# Shaping a nanobody against a chagasin domain protein

The starting design is a 112-residue nanobody modelled against strands and loops of an Actinomycetes protein containing a proteinase inhibitor I42 (chagasin) domain.

Starting design: EVQLVESGGGLVQAGGSLRLSCVASGIAGDLPYLAWYRQPPGNERDWVATIAGDRTDYADSVKGRFTVSRDNAKNTLYLQMNSLEPEDTATYYCWDMKRWIWGQGTLVTVSS

Target: MKTATRLTASLALGMALAATTAAVPGDATAAPHPHQIRAARSVTLTNADDGRTVTVARGDTVTVKLTGIRDQGVRWAWSEPAATAPGVLRRSRGGTSPDGGASAVFRAVGRGTSDVTAYRRCVAAPGHVCPRIVIRWRAAVVVK

This is the structural model for those sequences.
């Protein structure tokens, strides 16, 4: 996956981007120049962020990390998080783990709003009984 | 912060009825996934009933005898327990399944 597309780049900090040698000398505002190469930001959402709306810019990443729970012979497991509008948020990585956790990384690729959703279900070991309910986690991501 | 407080437990003879209540306090927010669990003495907690929106579901051992309901104006979840049997003896807990918040429990003892 990709590739750390996220270029690392904190131009303000790194000289690793030699291309910036052609950059404007003495840019007075620490705020960037709009031309300034803005480092991609990453936002992390977890179980507690259910119902949250966050705003990001194109090129930013959104990481969703959901913890599963084991309790008395049952496991409460998440589905892999998914975006409802792939033209706005595109998943670059994702998966679930045996302990019931799930994660995904999304890249903001287009202006607009996408939800990210995941669903938690109870999975019972033999001899145990689960409620037959699916619990939804949802956050809205606004890309500007 | 959401807190859940159960009440209504007590001693009852087999065949009798009790109504348990679970009052949510601390926030007047959405409580979309609530459940009752019970823990018999010396045993693990067992699922009893779930209410999610208008849908209810029950463990087979209580289906037809127990009814879960709620009053959203009072932020209160109820468990009506009829035709009680000695094996229903347990501490009963209310649970907010989304926030992972448990109440303190209320003891129900069913004598034979």

Numbering runs sequentially along each chain. The binder's CDR3 covers target Trp76 and Arg120, CDR1 and CDR2 meet target Ile133, and framework Trp47 lies along target Val129 to Pro131. All structures and binding outcomes here are computed, not measured. Each mutant carries binder swaps made on the working design, the best so far.

## Lys98→Arg/Trp100→Phe

Q: Lys98 forms a salt bridge with target Asp50, and Trp100 rests against target Ile69, Trp76 and Arg120. Is Lys98→Arg/Trp100→Phe worth making?

A: Probably not; binding is predicted to fall sharply. Although charge and aromatic character are conserved, no reliable placement emerges to explain the loss.

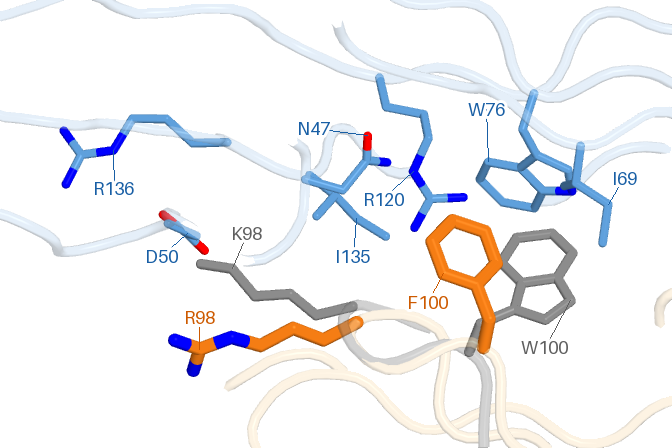
Lys98→Arg/Trp100→Phe, with old side chains gray, new ones orange and target residues, including Asp50 and Trp76, blue. Dashes in these pictures mark polar contacts in a single prediction; a bond that most other predictions lack is treated as absent in the text.

## Lys98→Gly/Trp100→Val

Q: Lys98 also hydrogen-bonds to the target's Arg136 backbone. What does Lys98→Gly/Trp100→Val do at these same positions?

A: Predicted binding suffers greatly, and the binder's position is uncertain. Removing both a charge and a large ring plausibly leaves CDR3 too little grip.

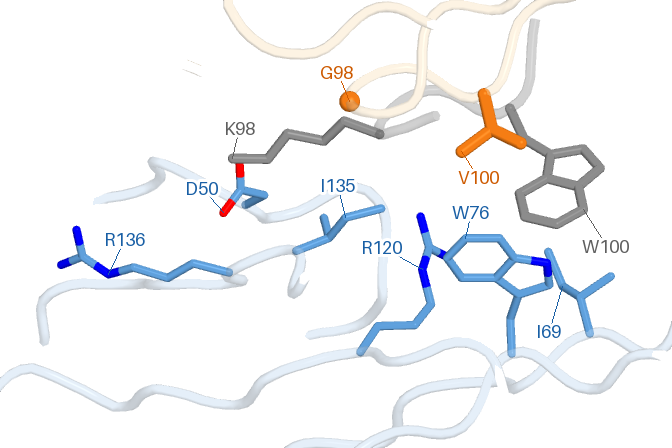
Lys98→Gly/Trp100→Val laid onto the earlier pose, near target Asp50 and Trp76.

## Met97→Leu/Trp100→Phe

Q: Met97 nestles among target Trp76, Ile133 and Ile135, sharing Trp76 with binder Trp100. Which binds more strongly, Met97→Leu/Trp100→Phe or the working design?

A: The working design, by a wide predicted margin. The mutant cannot be placed reliably, suggesting that hydrophobicity alone is insufficient here.

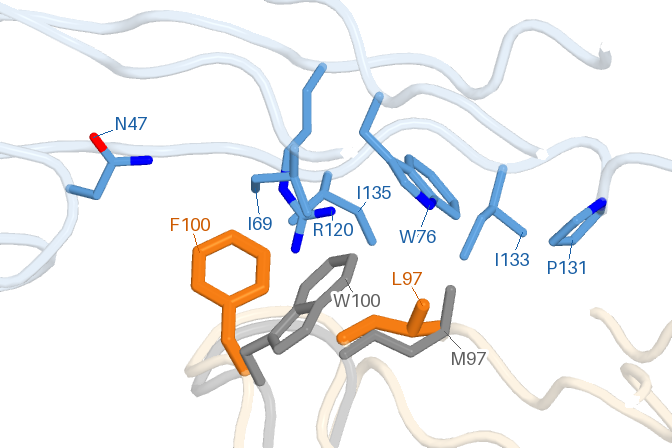
Met97→Leu/Trp100→Phe beside target Trp76, Ile133 and Ile135.

## Tyr33→Phe/Thr50→Phe

Q: Tyr33 touches target Ile133 and Ile135 and hydrogen-bonds to the Arg136 backbone; binder Thr50 also meets Ile133. Is Tyr33→Phe/Thr50→Phe worthwhile?

A: Probably not; weaker binding is predicted. Phe33 keeps both isoleucines without the hydrogen bond, and Phe50 spans target Pro131 to Ile133. Its bulk may shift the binder, since Met97 leaves target Trp76 and Lys63 nears the like-charged target Arg132.

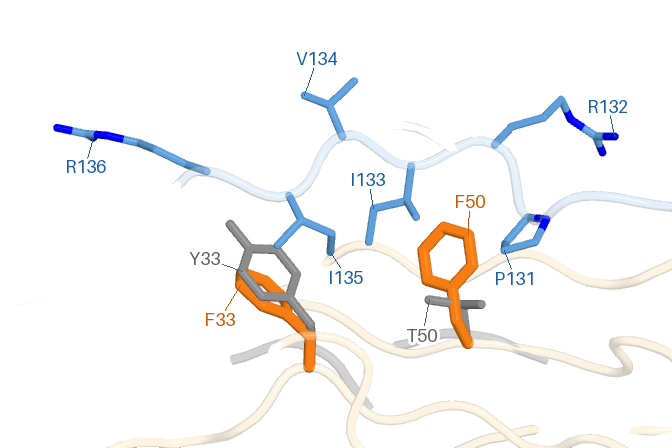
Tyr33→Phe/Thr50→Phe along target Pro131 to Arg136.

## Tyr33→Met/Thr50→Pro

Q: How does Tyr33→Met/Thr50→Pro, replacing the same neighbours of target Ile133, affect binding?

A: Unfavourably, in the prediction. Met33 retains only target Ile135, while Pro50 touches target Pro131 and Ile133. Binder Asp30 approaches target Asp50, and Lys98 loses its bond to target Arg136; both could contribute.

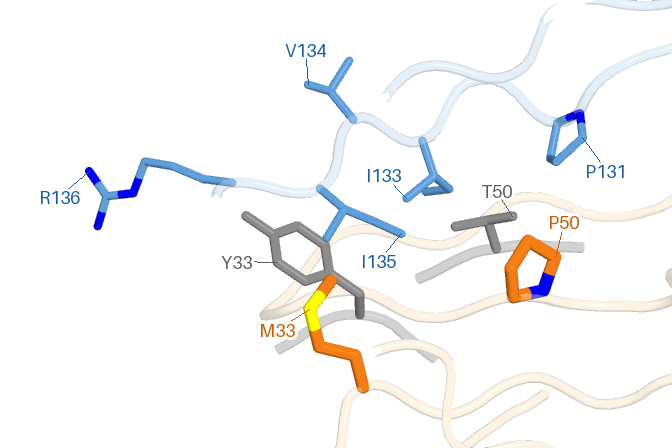
Tyr33→Met/Thr50→Pro near target Pro131, Ile133 and Ile135.

## Ala52→Glu/Asp57→Glu

Q: Ala52 contacts target Ile133, and Asp57 pairs with target Arg132. How does Ala52→Glu/Asp57→Glu rank against the working design?

A: The mutant is predicted to bind more strongly and becomes the working design. Glu52 still meets Ile133. Glu57 keeps the salt bridge, lies against target Pro131 and Arg132, and hydrogen-bonds to the latter's backbone. Its extra reach probably helps, though neither swap is tested alone.

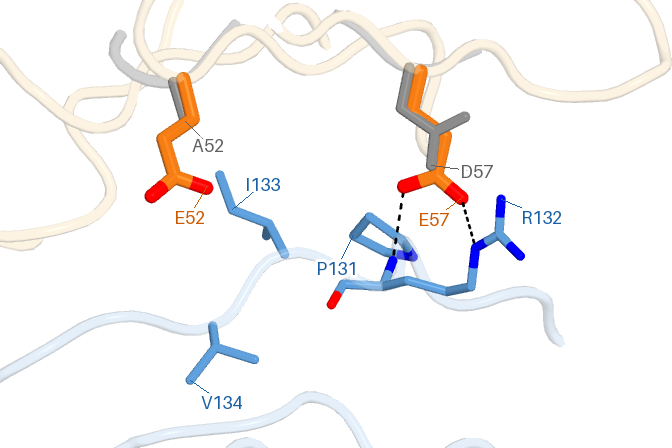
Ala52→Glu/Asp57→Glu beside target Pro131, Arg132 and Ile133.

## Tyr33→Arg/Thr50→Leu

Q: Tyr33 still covers target Ile133 and Ile135, and Thr50 now touches target Pro131 and Ile133. Would Tyr33→Arg/Thr50→Leu pay off?

A: Probably not; a large drop in binding is predicted, with no dependable pose. A charge beside the isoleucines, or crowding at position 50, may be responsible.

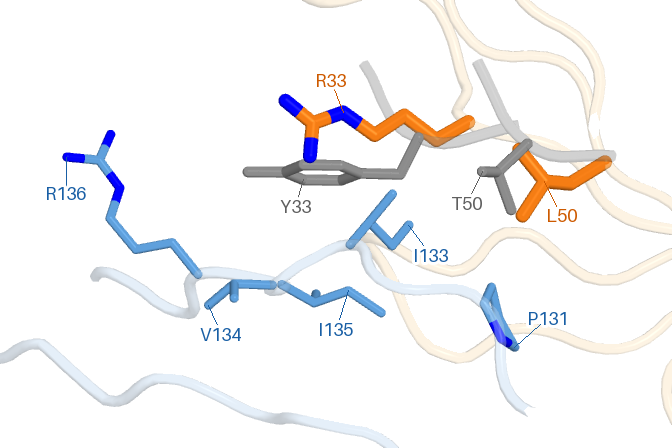
Tyr33→Arg/Thr50→Leu near target Pro131, Ile133 and Ile135.

## Ile51→Arg/Glu57→Ile

Q: Ile51 only grazes target Ile133, whereas Glu57 holds target Pro131 and Arg132. What is the effect of Ile51→Arg/Glu57→Ile?

A: Modelled binding suffers badly, and the arrangement is unresolved. Isoleucine cannot supply glutamate's polar contacts, and Arg51 might disturb the binder's own packing.

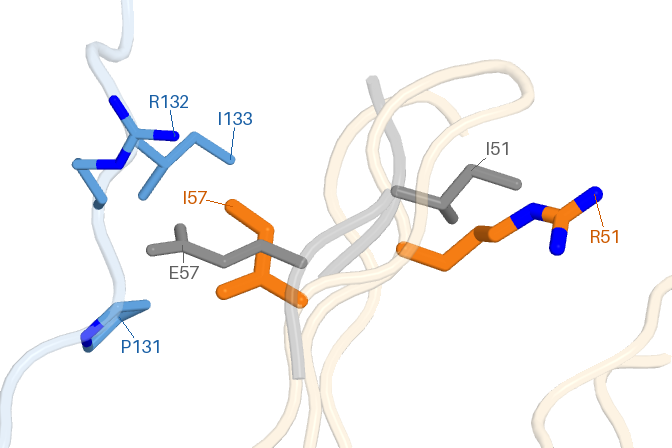
Ile51→Arg/Glu57→Ile beside target Pro131 to Ile133.

## Lys98→Arg/Trp100→Met

Q: Lys98 pairs with target Asp50, and Trp100 contacts target Ile69, Trp76 and Arg120. Which is stronger, Lys98→Arg/Trp100→Met or the working design?

A: The mutant is predicted to be stronger, and both swaps are kept. Arg98 preserves the salt bridge, and Met100 fits against target Gly68, Ile69 and Arg120. Framework Tyr37 gains target Val74 and Trp76, while Tyr33 loses its bond to target Arg136. Flexible methionine may let the framework settle closer. Arg98 fared poorly with Phe100, which points toward Met100, although that mutant had a different CDR2.

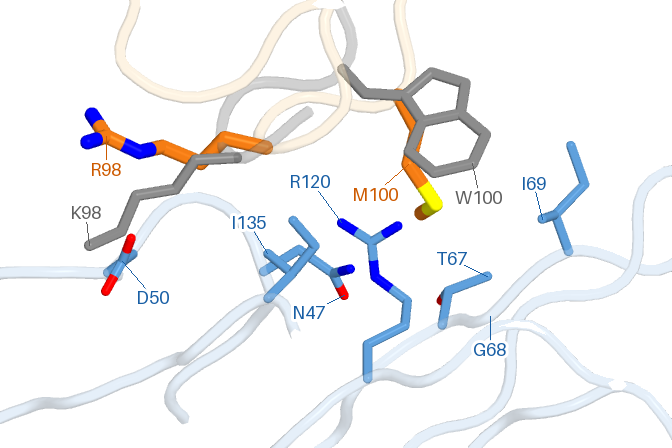
Lys98→Arg/Trp100→Met near target Asp50, Gly68, Ile69 and Arg120.

## Glu57→Tyr/Met100→Leu

Q: Glu57 engages target Arg132, and Met100 lies by target Gly68 and Ile69. Is Glu57→Tyr/Met100→Leu worth trying?

A: Probably not; predicted binding falls steeply, leaving no trustworthy pose. Losing the acid or branching the side chain at position 100 could each be costly.

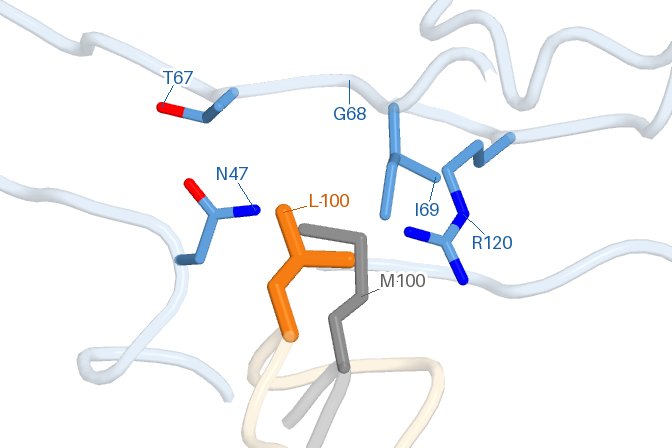
Met100→Leu beside target Gly68, Ile69 and Arg120.

## Tyr33→Pro/Ala59→Arg

Q: Tyr33 leans on target Ile133 and Ile135, while Ala59 scarcely reaches target Val129. What does Tyr33→Pro/Ala59→Arg do?

A: Predicted binding improves, making this the working design. Pro33 keeps both isoleucine contacts, so an aromatic ring seems unnecessary. Arg59 now rests on Val129. That added contact or a stiffer CDR1 may explain the gain.

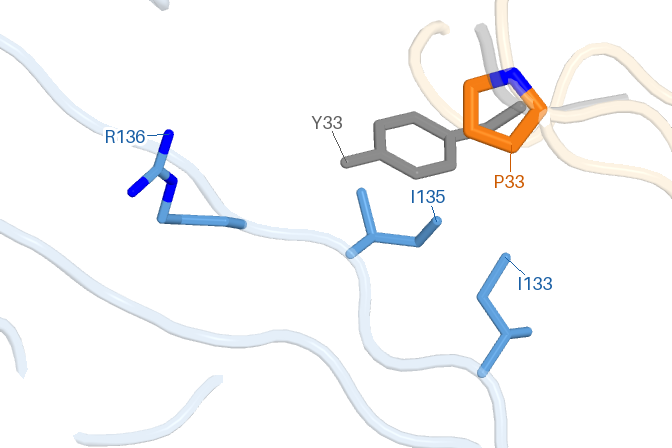
Tyr33→Pro near target Ile133, Ile135 and Arg136.

## Glu57→Asp/Arg59→Leu

Q: Glu57 lies against target Pro131 and Arg132, bonding to the latter's backbone, and Arg59 touches target Val129. How does Glu57→Asp/Arg59→Leu rank?

A: The working design is predicted to bind far more strongly. Leu59 keeps Val129, but Asp57 makes only a salt bridge to Arg132, and framework contacts with target Gln72, Val74 and Trp76 are lost. Reach may matter more than charge alone at position 57.

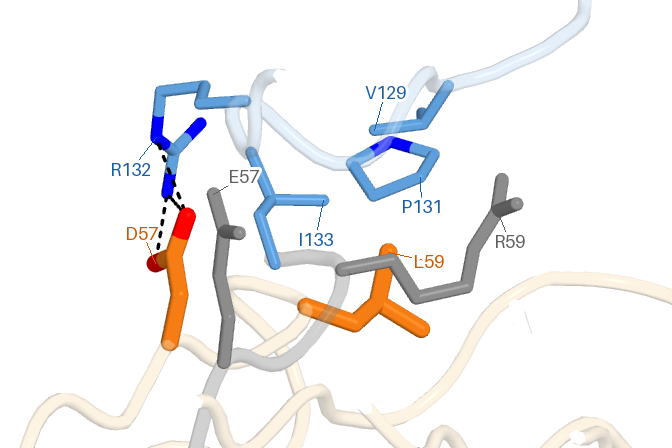
Glu57→Asp/Arg59→Leu beside target Val129, Pro131 and Arg132.

## Pro33→Tyr/Met97→Gln

Q: Pro33 and Met97 both contact target Ile133 and Ile135, and Met97 also meets target Trp76. Is Pro33→Tyr/Met97→Gln worth it?

A: Probably not; binding is expected to weaken. Both new residues keep Ile135, and Gln97 keeps Trp76, but neither touches Ile133. Poorer coverage of this hydrophobic patch is a likely cause.

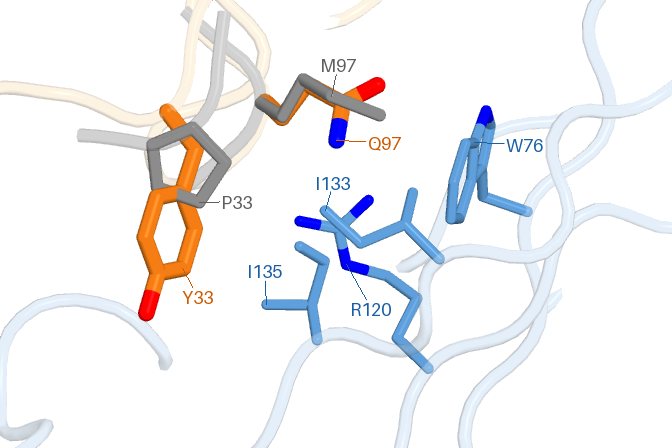
Pro33→Tyr/Met97→Gln near target Trp76, Ile133 and Ile135.

## Glu57→Ile/Met97→Ala

Q: Glu57 grips target Pro131 and Arg132, while Met97 spans target Trp76, Ile133 and Ile135. How does Glu57→Ile/Met97→Ala affect binding?

A: It is predicted to suffer heavily. Ile57 merely brushes the target, and Ala97 retains just target Ile135 and a backbone bond to target Arg120. Framework contacts also slip, suggesting a wider loosening.

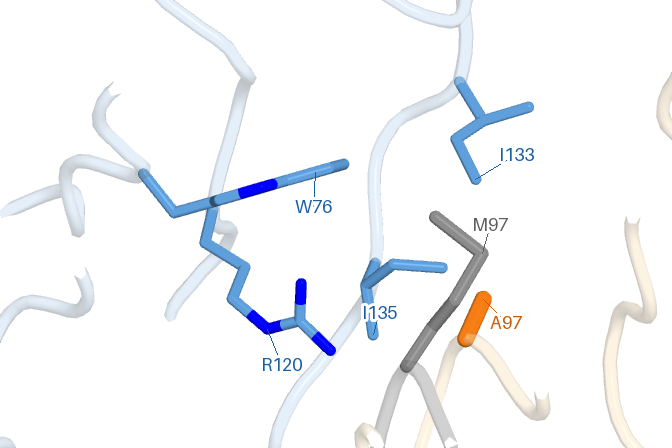
Met97→Ala beside target Trp76, Arg120, Ile133 and Ile135.

## Glu57→Arg/Arg59→Pro

Q: With Glu57 on target Arg132 and Arg59 on target Val129, which binds better, the working design or Glu57→Arg/Arg59→Pro?

A: Predictions strongly favour the working design. Arg57 keeps the bond to the target backbone but brings positive charge beside Arg132, and Pro59 makes no lasting contact. Repulsion and lost packing probably outweigh the contacts binder Arg98 gains.

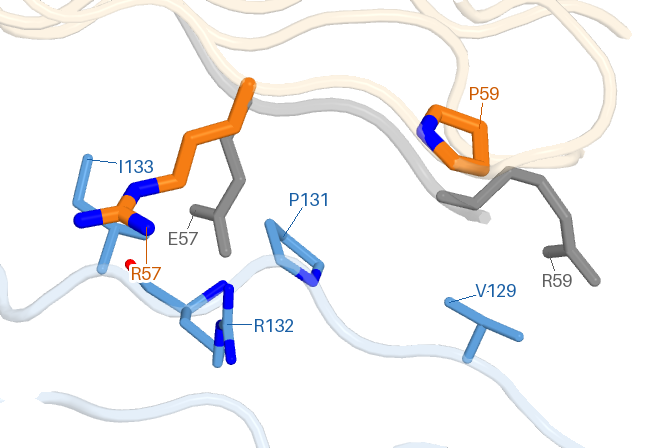
Glu57→Arg/Arg59→Pro near target Val129 and Arg132.

## What this target wants

The best design carries Tyr33→Pro/Ala52→Glu/Asp57→Glu/Ala59→Arg/Lys98→Arg/Trp100→Met. It is predicted to bind far better than the start, with a confidently modelled interface.

Final design: EVQLVESGGGLVQAGGSLRLSCVASGIAGDLPPLAWYRQPPGNERDWVATIEGDRTEYRDSVKGRFTVSRDNAKNTLYLQMNSLEPEDTATYYCWDMRRMIWGQGTLVTVSS

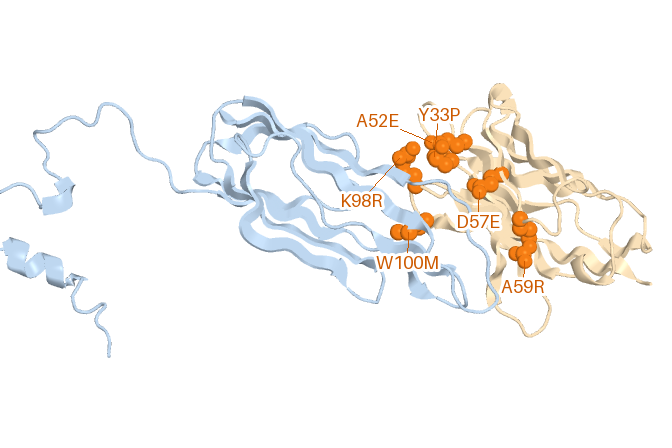
The final complex, with the target pale blue, the binder pale orange and changed side chains as orange spheres.

The predictions favour nonpolar cover for target Trp76, Ile133 and Ile135, supplied by binder Pro33, Trp95 and Met97. Along the target's Val129 to Arg132 loop, they favour glutamate at binder position 57, long enough to reach the backbone, with Trp47 and Arg59 alongside. In CDR3 they favour a positive residue at 98 facing target Asp50 and flexible methionine at 100. The framework contributes too, through Tyr37 on target Val74 and Trp76, and Glu44 to Asp46 around target Gln72 and His128.

They argue against shortening Glu57 or removing its negative charge, replacing Met97 or Thr50, and placing Phe, Val or Leu at 100. Because every swap came with a partner, these single-position preferences remain inferences.